# Reviewing a minibinder for 7,8-dihydroneopterin aldolase

The starting design was a 77-residue helical minibinder against 7,8-dihydroneopterin aldolase from Bacteroidales, an enzyme of folate biosynthesis.

Target sequence: MQIELKQMKFYAYHGVMEQERKVGNNFLVDIGLETDAEQSVISDDLSDTISYADVFQIVQAEMQIPSKLLEHVCGRIISAIHERWETQVRSVDVRLAKLNPPFGGDVKEAAVRIKRVFQSV

Starting binder sequence: GRLDKFFDEHPPPKSSKEQLEFLLPMEEEFKDMKEPKRSDFDSDEEYEEEYKDWEGVKYLKQMGKNQEKTEEEERRQ

Predicted complex (target, then binder):
């Protein structure tokens, strides 16, 4: 089963340039989770699923902590999700995009995407 | 430098709207700032500090232009 949260928008302070960390920017986060927790398909029980509301809270918490590199933020999000559902989550796929990056060109987003696959026991 | 003092005097923005409201007075305060020449300074340290401020201002001006363009596009949608 795959669970997705798409286009979560945050105002945050990630960036290599000091000015970026002081002024902030808008970011978009996309999350994809693969899970073996299929029992909720049958039971209709919240305890048998991964709550996407809880995933959002994790992402929000990590986005509030500034980092220089977007891949470092992605790494923190992946680690936090995996630690919360260590036995249930098979993979986490994170895309983090900085909107309107202050490059000299006409660029809508600069993004990093990382997928981690975990071995279940 | 002068840019650090500007940051100290202005609270950090918490939204795109506040970002533009932050950047407008920054652009006005530094509107006449030009790329520093090493020959205008007594030491490398003074030159490097002014150059850092100029680079920071240049970066923030581009940020403001990009954000204004995005908000214009959103109003047309």
């Amino acid at each position: 089963m795959q669970i997705e949260l798409k286009q979560m928008k945050f105002y945050a302070y990630h960036g290599v340039m000091e000015q970026e960390r002081k002024v902030g920017n808008n970011f978009l986060v996309d999350i994809g989770l693969e899970t073996d927790a299929e029992q909720s398909v049958i039971s209709d029980d919240l305890s048998d699923t991964i709550s996407y509301a809880d995933v959002f809270q994790i992402v929000q918490a990590e986005m509030q902590i500034p980092s220089k590199l977007l891949e470092h933020v992605c790494g923190r999000i992946i680690s936090a999700i995996h630690e919360r559902w260590e036995t249930q989550v098979r993979s986490v796929d994170v895309r983090l995009a900085k909107l309107n990056p202050p490059f000299g060109g006409d660029v809508k987003e600069a993004a990093v995407r990382i997928k981690r696959v975990f071995q279940s026991v | 430098g002068r840019l650090d003092k500007f940051f100290d005097e202005h609270p950090p923005p918490k939204s795109s709207k506040e970002q533009l409201e932050f950047l407008l007075p920054m652009e006005e305060e530094f509107k006449d700032m030009k790329e520093p020449k090493r020959s205008d300074f007594d030491s490398d340290e003074e030159y490097e500090e002014e150059y850092k401020d100029w680079e920071g201002v240049k970066y923030l001006k581009q940020m403001g232009k990009n954000q204004e363009k995005t908000e214009e596009e959103e109003r047309r949608q």

Nothing here was measured; every structure and outcome is a computed prediction.

The binder's third helix lay across a target helix bearing E18, Q19, E20 and V23, and continued along the target loop from N100 to K108. From the binder's first helix, F7 rested against target Q19 and K22. Binder P13, in a loop, and S16, Q19 and F22, in the second helix, covered the area around target Y11, V23 and N26. Each step altered the parent sequence, meaning the best design up to that point, and was judged against it.

## Step 1: L60S

Serine replaced binder L60, a third-helix residue that lay against target Q19 and V23. The substitution was expected to hurt greatly and was dropped. The variant could not be placed reliably on the target, perhaps because a small polar side chain left the hydrophobic V23 poorly covered.

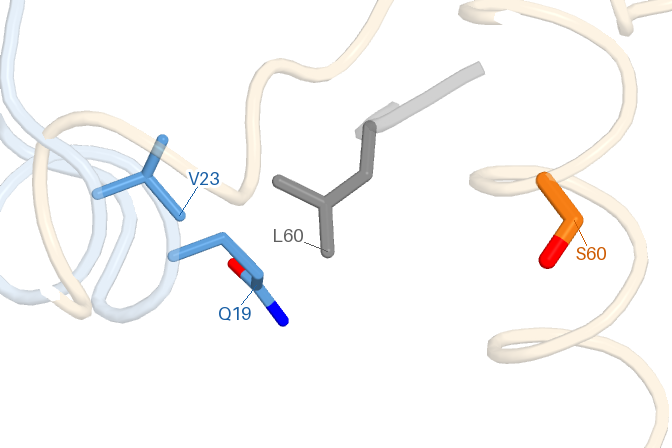
L60S overlaid on the parent's pose, with the old side chain gray, the new one orange and target Q19 and V23 blue. Dashes in these pictures mark polar contacts in a single prediction; only those that persist from model to model count as bonds in the text.

## Step 2: T70L

Farther along the third helix, binder T70, which touched and hydrogen-bonded to target N100, became leucine. Little change in binding was expected, and the parent sequence stayed. Leucine only grazed N100. The salt bridge from binder E73 to target K108 also disappeared, while binder Q19 gained a hydrogen bond to target Y11. The threonine's bond was apparently either modest in value or compensated.

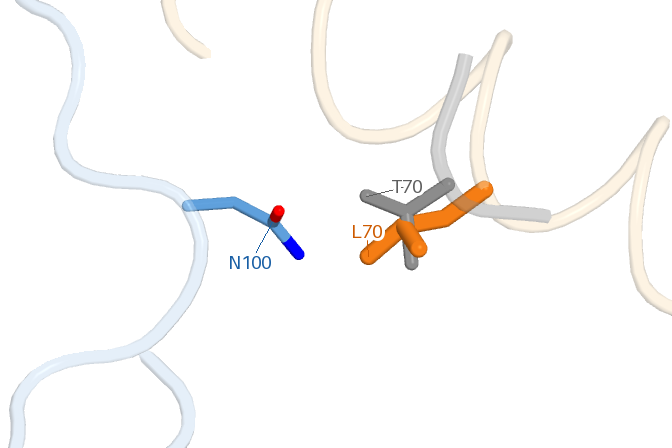
T70L beside target N100.

## Step 3: E73I

Binder E73, near the end of the third helix, had formed a salt bridge with target K108 and was changed to isoleucine. This was expected neither to help nor to hurt, and it was not kept. Isoleucine found no lasting contact, while binder Q19 again bonded to target Y11. The ion pair may have contributed little, as is common when water can reach the charges.

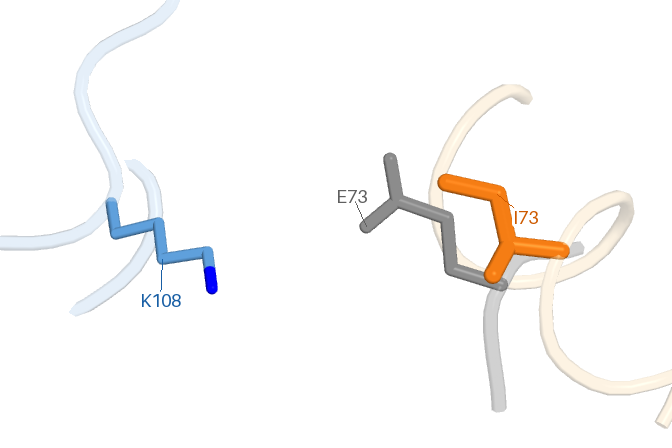
E73I shown with target K108.

## Step 4: S16K, L60F and T70Q

Before these substitutions, binder S16 hydrogen-bonded to target N26, L60 leaned on target Q19 and V23, and T70 bonded to target N100. Together they were expected to hurt, leaving the parent sequence in place.

The lysine lost the serine's bond and merely brushed target Y11, N26 and N100, whereas phenylalanine and glutamine preserved their predecessors' contacts. Among other shifts, binder K69 lost its salt bridge to target D106, and binder E73 came close to that like charge. These changes may have outweighed a new salt bridge from binder D4 to target K22, but no single substitution could be blamed.

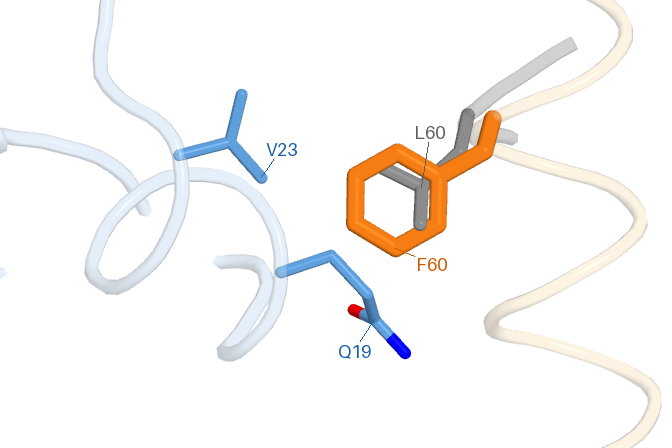
L60F beside target Q19 and V23.

## Step 5: P13A

Alanine replaced the binder's loop residue P13, which nestled against target Y11 and V23 and made a backbone hydrogen bond to target Y13. The change was expected to hurt, so proline remained. No dependable bound arrangement emerged. Proline both restricts the backbone and offers a nonpolar ring, and losing either property could have unsettled the loop.

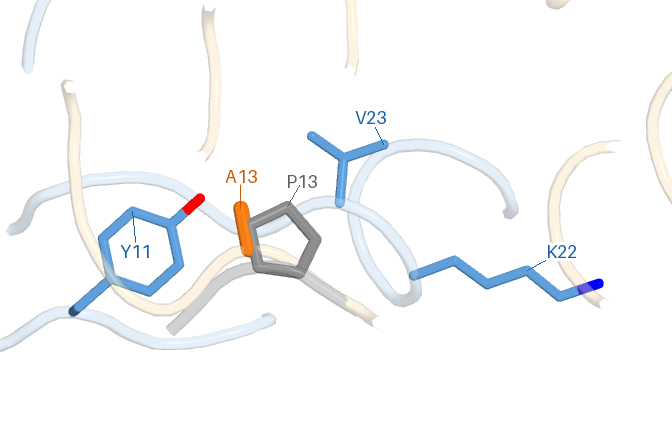
P13A among target Y11, K22 and V23.

## Step 6: S16R, Q19W and Q62H

In the binder's second helix, S16 had bonded to target N26, while Q19 touched target V23 and bonded to the backbone of target G24. In its third helix, Q62 rested on target P102 and F103. Replacing all three was expected to hurt severely, and the set was discarded. The variant's placement was too uncertain to read contacts from. Larger side chains may have crowded the interface, though their effects could not be separated.

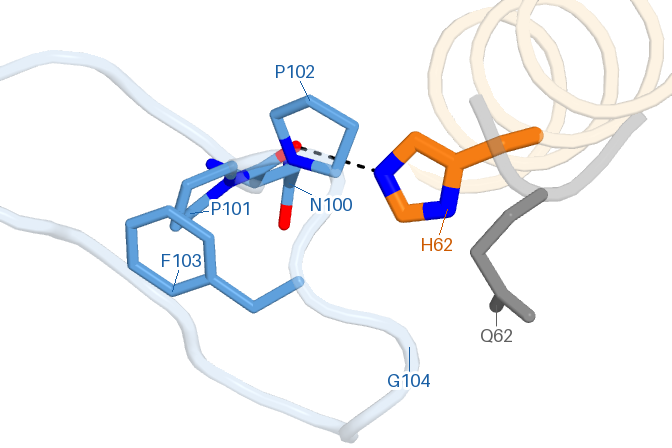
Q62H with target N100, P101, P102, F103 and G104.

## Step 7: K14D, Y59N and E73Y

The binder's loop residue K14 had only skimmed target Y11 and Y13. Its third-helix Y59 sat against target M17, E20 and P102 and hydrogen-bonded to E20, while E73 paired with target K108. This combination was expected to hurt badly and was not adopted. No convincing complex was obtained. Since position 73 had tolerated isoleucine, losing the broad aromatic contact at 59 was a plausible cause, but it was never tested alone.

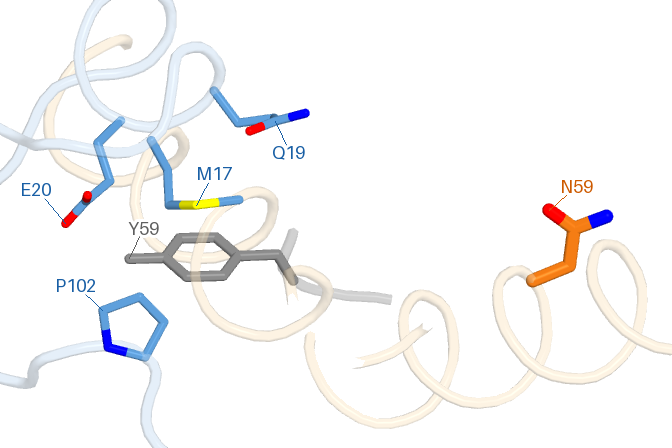
Y59N overlaid on the parent's pose, with target M17, Q19, E20 and P102.

## Step 8: L60R

Arginine took the place of binder L60 over target Q19 and V23. It was expected to hurt by a wide margin, and leucine was retained. As with serine, the binder found no trustworthy position. That a small polar residue and a long charged one both fared so poorly suggested a need for nonpolar surface here.

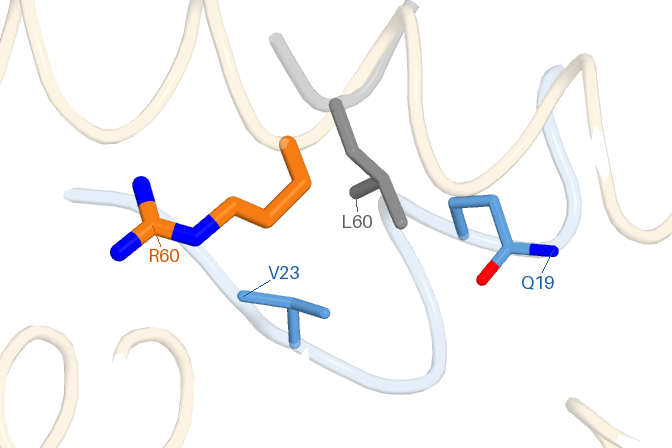
L60R beside target Q19 and V23.

## Step 9: F22Y

Binder F22, which met target V23 from the second helix, gained a hydroxyl by becoming tyrosine. The substitution was expected to help, and the variant became the parent sequence.

The ring still lay on V23. Binder Q19 exchanged its V23 contact for a hydrogen bond to target Y11, and binder Y59 reached target Q19. The hydroxyl had no evident target partner, and the Y11 bond had appeared earlier without a net benefit, so the contacts did not fully explain the gain.

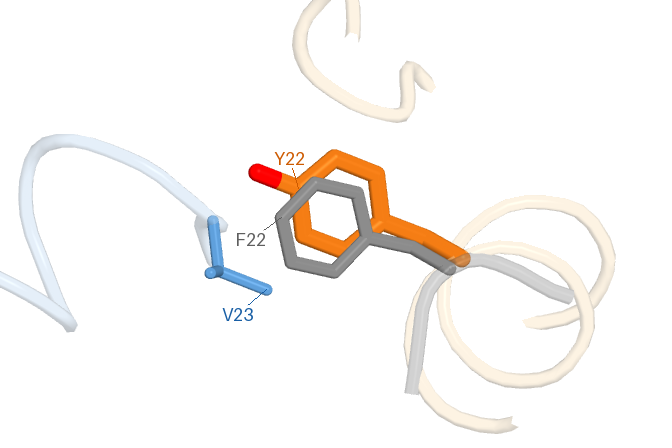
F22Y beside target V23.

## Step 10: D4Y, E55N and Q62M

In the binder's first helix, D4 had sat near the like charge of target E18. In its third, E55 scarcely reached target Q19, and Q62 lay on target P102. The three substitutions were expected to hurt and were left behind.

The new contacts looked attractive nonetheless: tyrosine touched and hydrogen-bonded to target E18, methionine covered target P102 and F103, and asparagine grazed target M17. They offered no clear explanation, a reminder that relieving a repulsion and adding contacts need not improve a design.

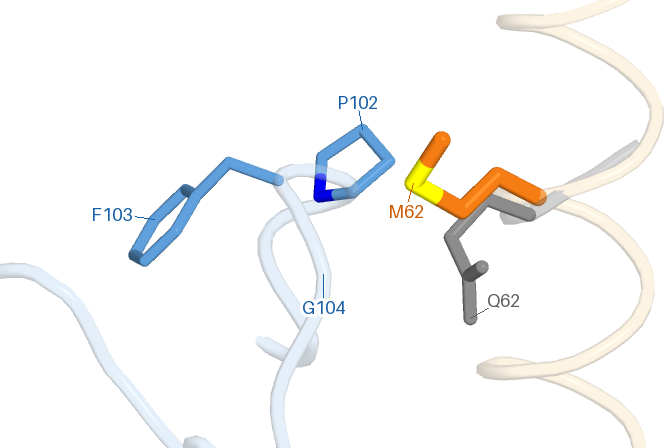
Q62M with target P102, F103 and G104.

## Step 11: S15D, Q19R and G56A

Binder S15, in the loop, had lightly touched target Y11, and binder Q19 had hydrogen-bonded to Y11 and the target G24 backbone. In the third helix, binder G56 hardly met target Q19. This set was expected to help, and all three substitutions were carried forward.

Arginine kept the G24 bond while lying along target Y11 and N25, alanine settled against target Q19, and aspartate stayed peripheral. Binder L23 gained contact with target V23 as binder L60 lost it, and binder K52 lost its salt bridge to target E18. Closer packing and alanine's greater helix propensity may both have contributed, but the credit belonged to the group.

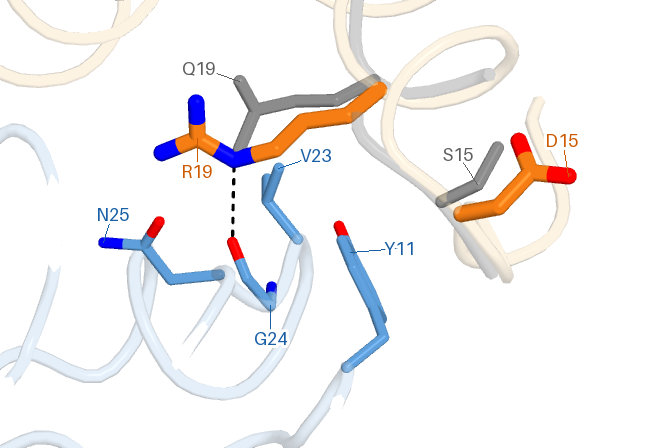
Q19R and S15D with target Y11, V23, G24 and N25.

## Step 12: E73Q

Glutamine removed the charge of binder E73, the partner of target K108. Binding was expected to stay about the same, and the parent sequence was unchanged. Like isoleucine before it, glutamine made no persistent contact, strengthening the inference that this salt bridge was dispensable.

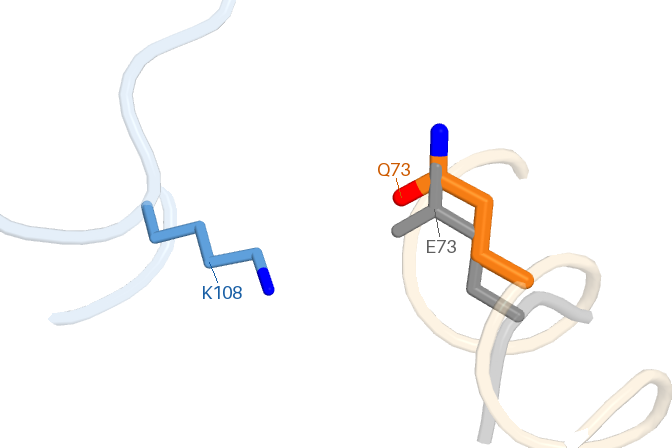
E73Q shown with target K108.

## Step 13: A56V, L60I and Q62P

All three substitutions fell in the binder's third helix, where A56 and L60 contacted target Q19 and Q62 contacted target P102. They were expected to hurt substantially, and none was kept.

Valine and isoleucine still reached target Q19, while proline met target G104. Binder Y59 shifted to target F103, leaving target Q19 and E20 and losing its hydrogen bond. Proline interrupts helical hydrogen bonding and beta-branched residues suit helices less well, so a distorted helix was a reasonable suspicion.

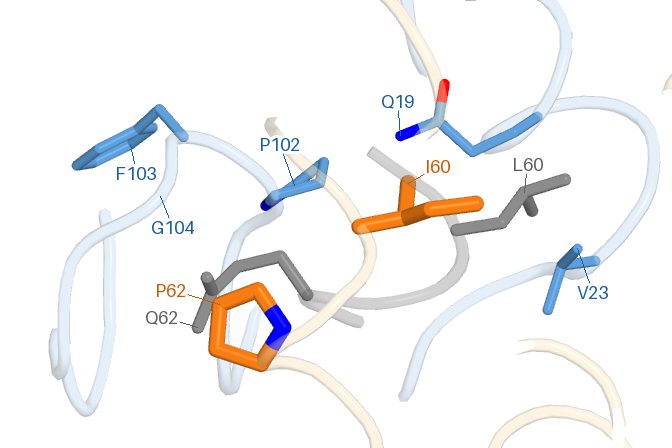
L60I and Q62P with target Q19, V23, P102, F103 and G104.

## Step 14: P13I, M63Q and K69E

Binder P13 had touched target V23 and made a backbone bond to target Y13. In the binder's third helix, M63 spanned target V23 and P102, and K69 paired with target D106. The changes were expected to hurt heavily, so the parent sequence stood. No reliable binding geometry was found. Losing the proline had already proved unfavorable, and an acid facing D106 or an amide between nonpolar residues could have added to the cost.

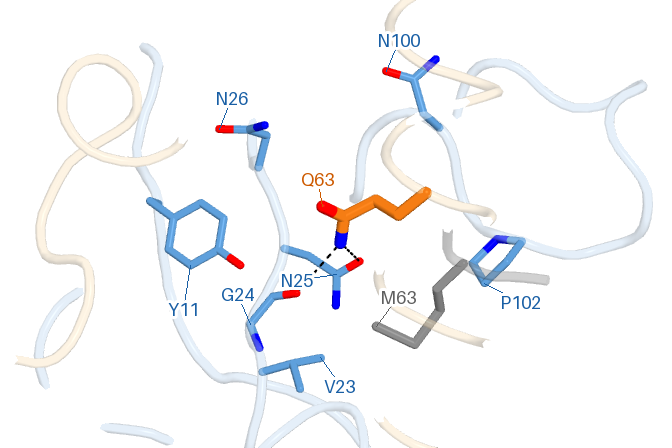
M63Q with target Y11, V23, G24, N25, N26, N100 and P102.

## Step 15: Y22F

Binder Y22, resting on target V23, was returned to phenylalanine. The reversal was expected to hurt, and tyrosine stayed. The ring kept its contact, but binder F7 moved from target Q19 to V23, and binder E73 lost its bridge to target K108. Tyrosine was thus preferred in two backgrounds, possibly through an indirect effect on how the binder sat.

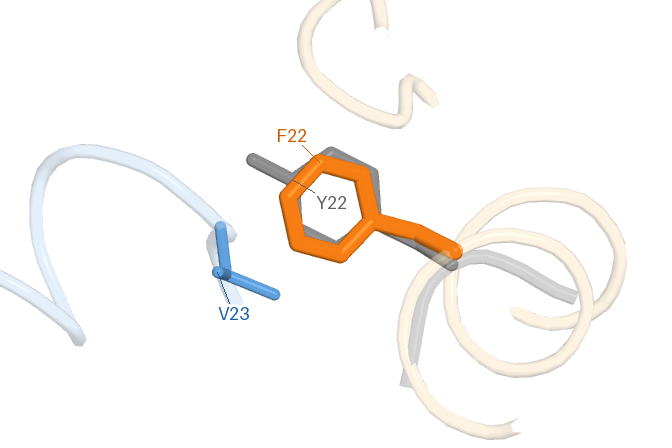
Y22F beside target V23.

## Step 16: M63T

Threonine replaced binder M63, which had lain against target V23 and P102. This was expected to help, and it entered the parent sequence.

The shorter residue gave up V23, kept P102 and hydrogen-bonded to the target N100 backbone. Binder P13, K52 and L60 regained contacts with target Y11, E18 and V23, respectively, while binder Y59 left target M17 and binder T70 packed less against N100. The new backbone bond, with room for neighbors to resettle, probably outweighed the lost bulk.

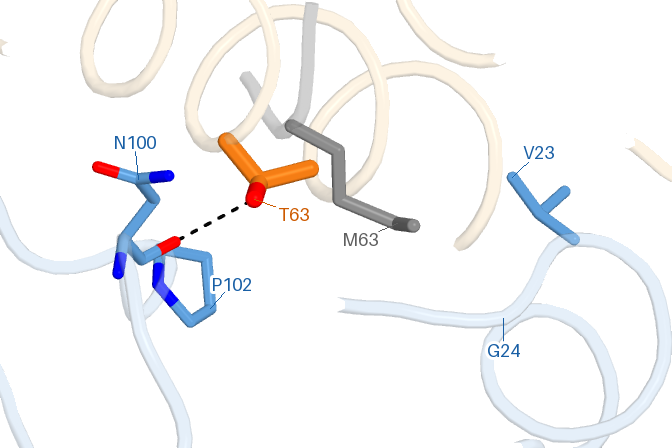
M63T with target V23, G24, N100 and P102.

## The final design and the target's preferences

The best design came from step 16 and carried S15D, Q19R, F22Y, G56A and M63T. It was predicted to be far better than the start, with a confidently modelled interface.

Final binder sequence: GRLDKFFDEHPPPKDSKERLEYLLPMEEEFKDMKEPKRSDFDSDEEYEEEYKDWEAVKYLKQTGKNQEKTEEEERRQ

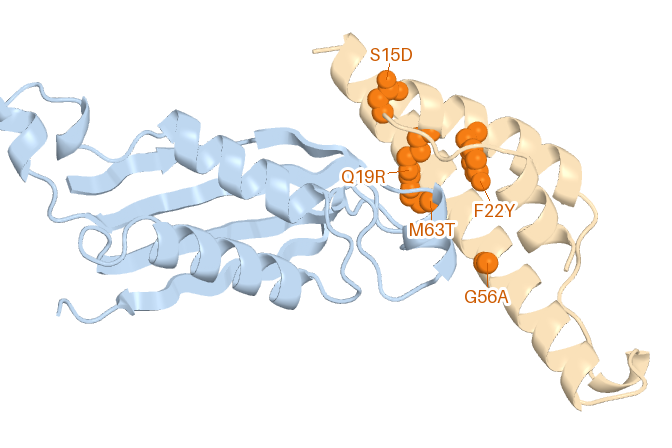
The whole final complex, with the target pale blue, the binder pale orange and side chains that differ from the start as orange spheres.

The predictions favored a binder that covered target Q19 and V23, with proline at binder position 13, tyrosine at 22 and leucine at 60. They also favored hydrogen bonds to the target backbone, from binder T63 to N100 and binder R19 to G24, although R19 was supported only together with D15 and A56. Binder Y59, linking target E20 and P102, appeared worth preserving, while binder F7 and N66 made contacts that went untested.

The predictions disfavored small polar or charged residues at binder position 60 and the loss of P13. Less certainly, because the substitutions came in groups, they disfavored long basic residues at 16 and proline within the third helix. Binder positions 70 and 73 tolerated the single substitutions tried but gained nothing from them.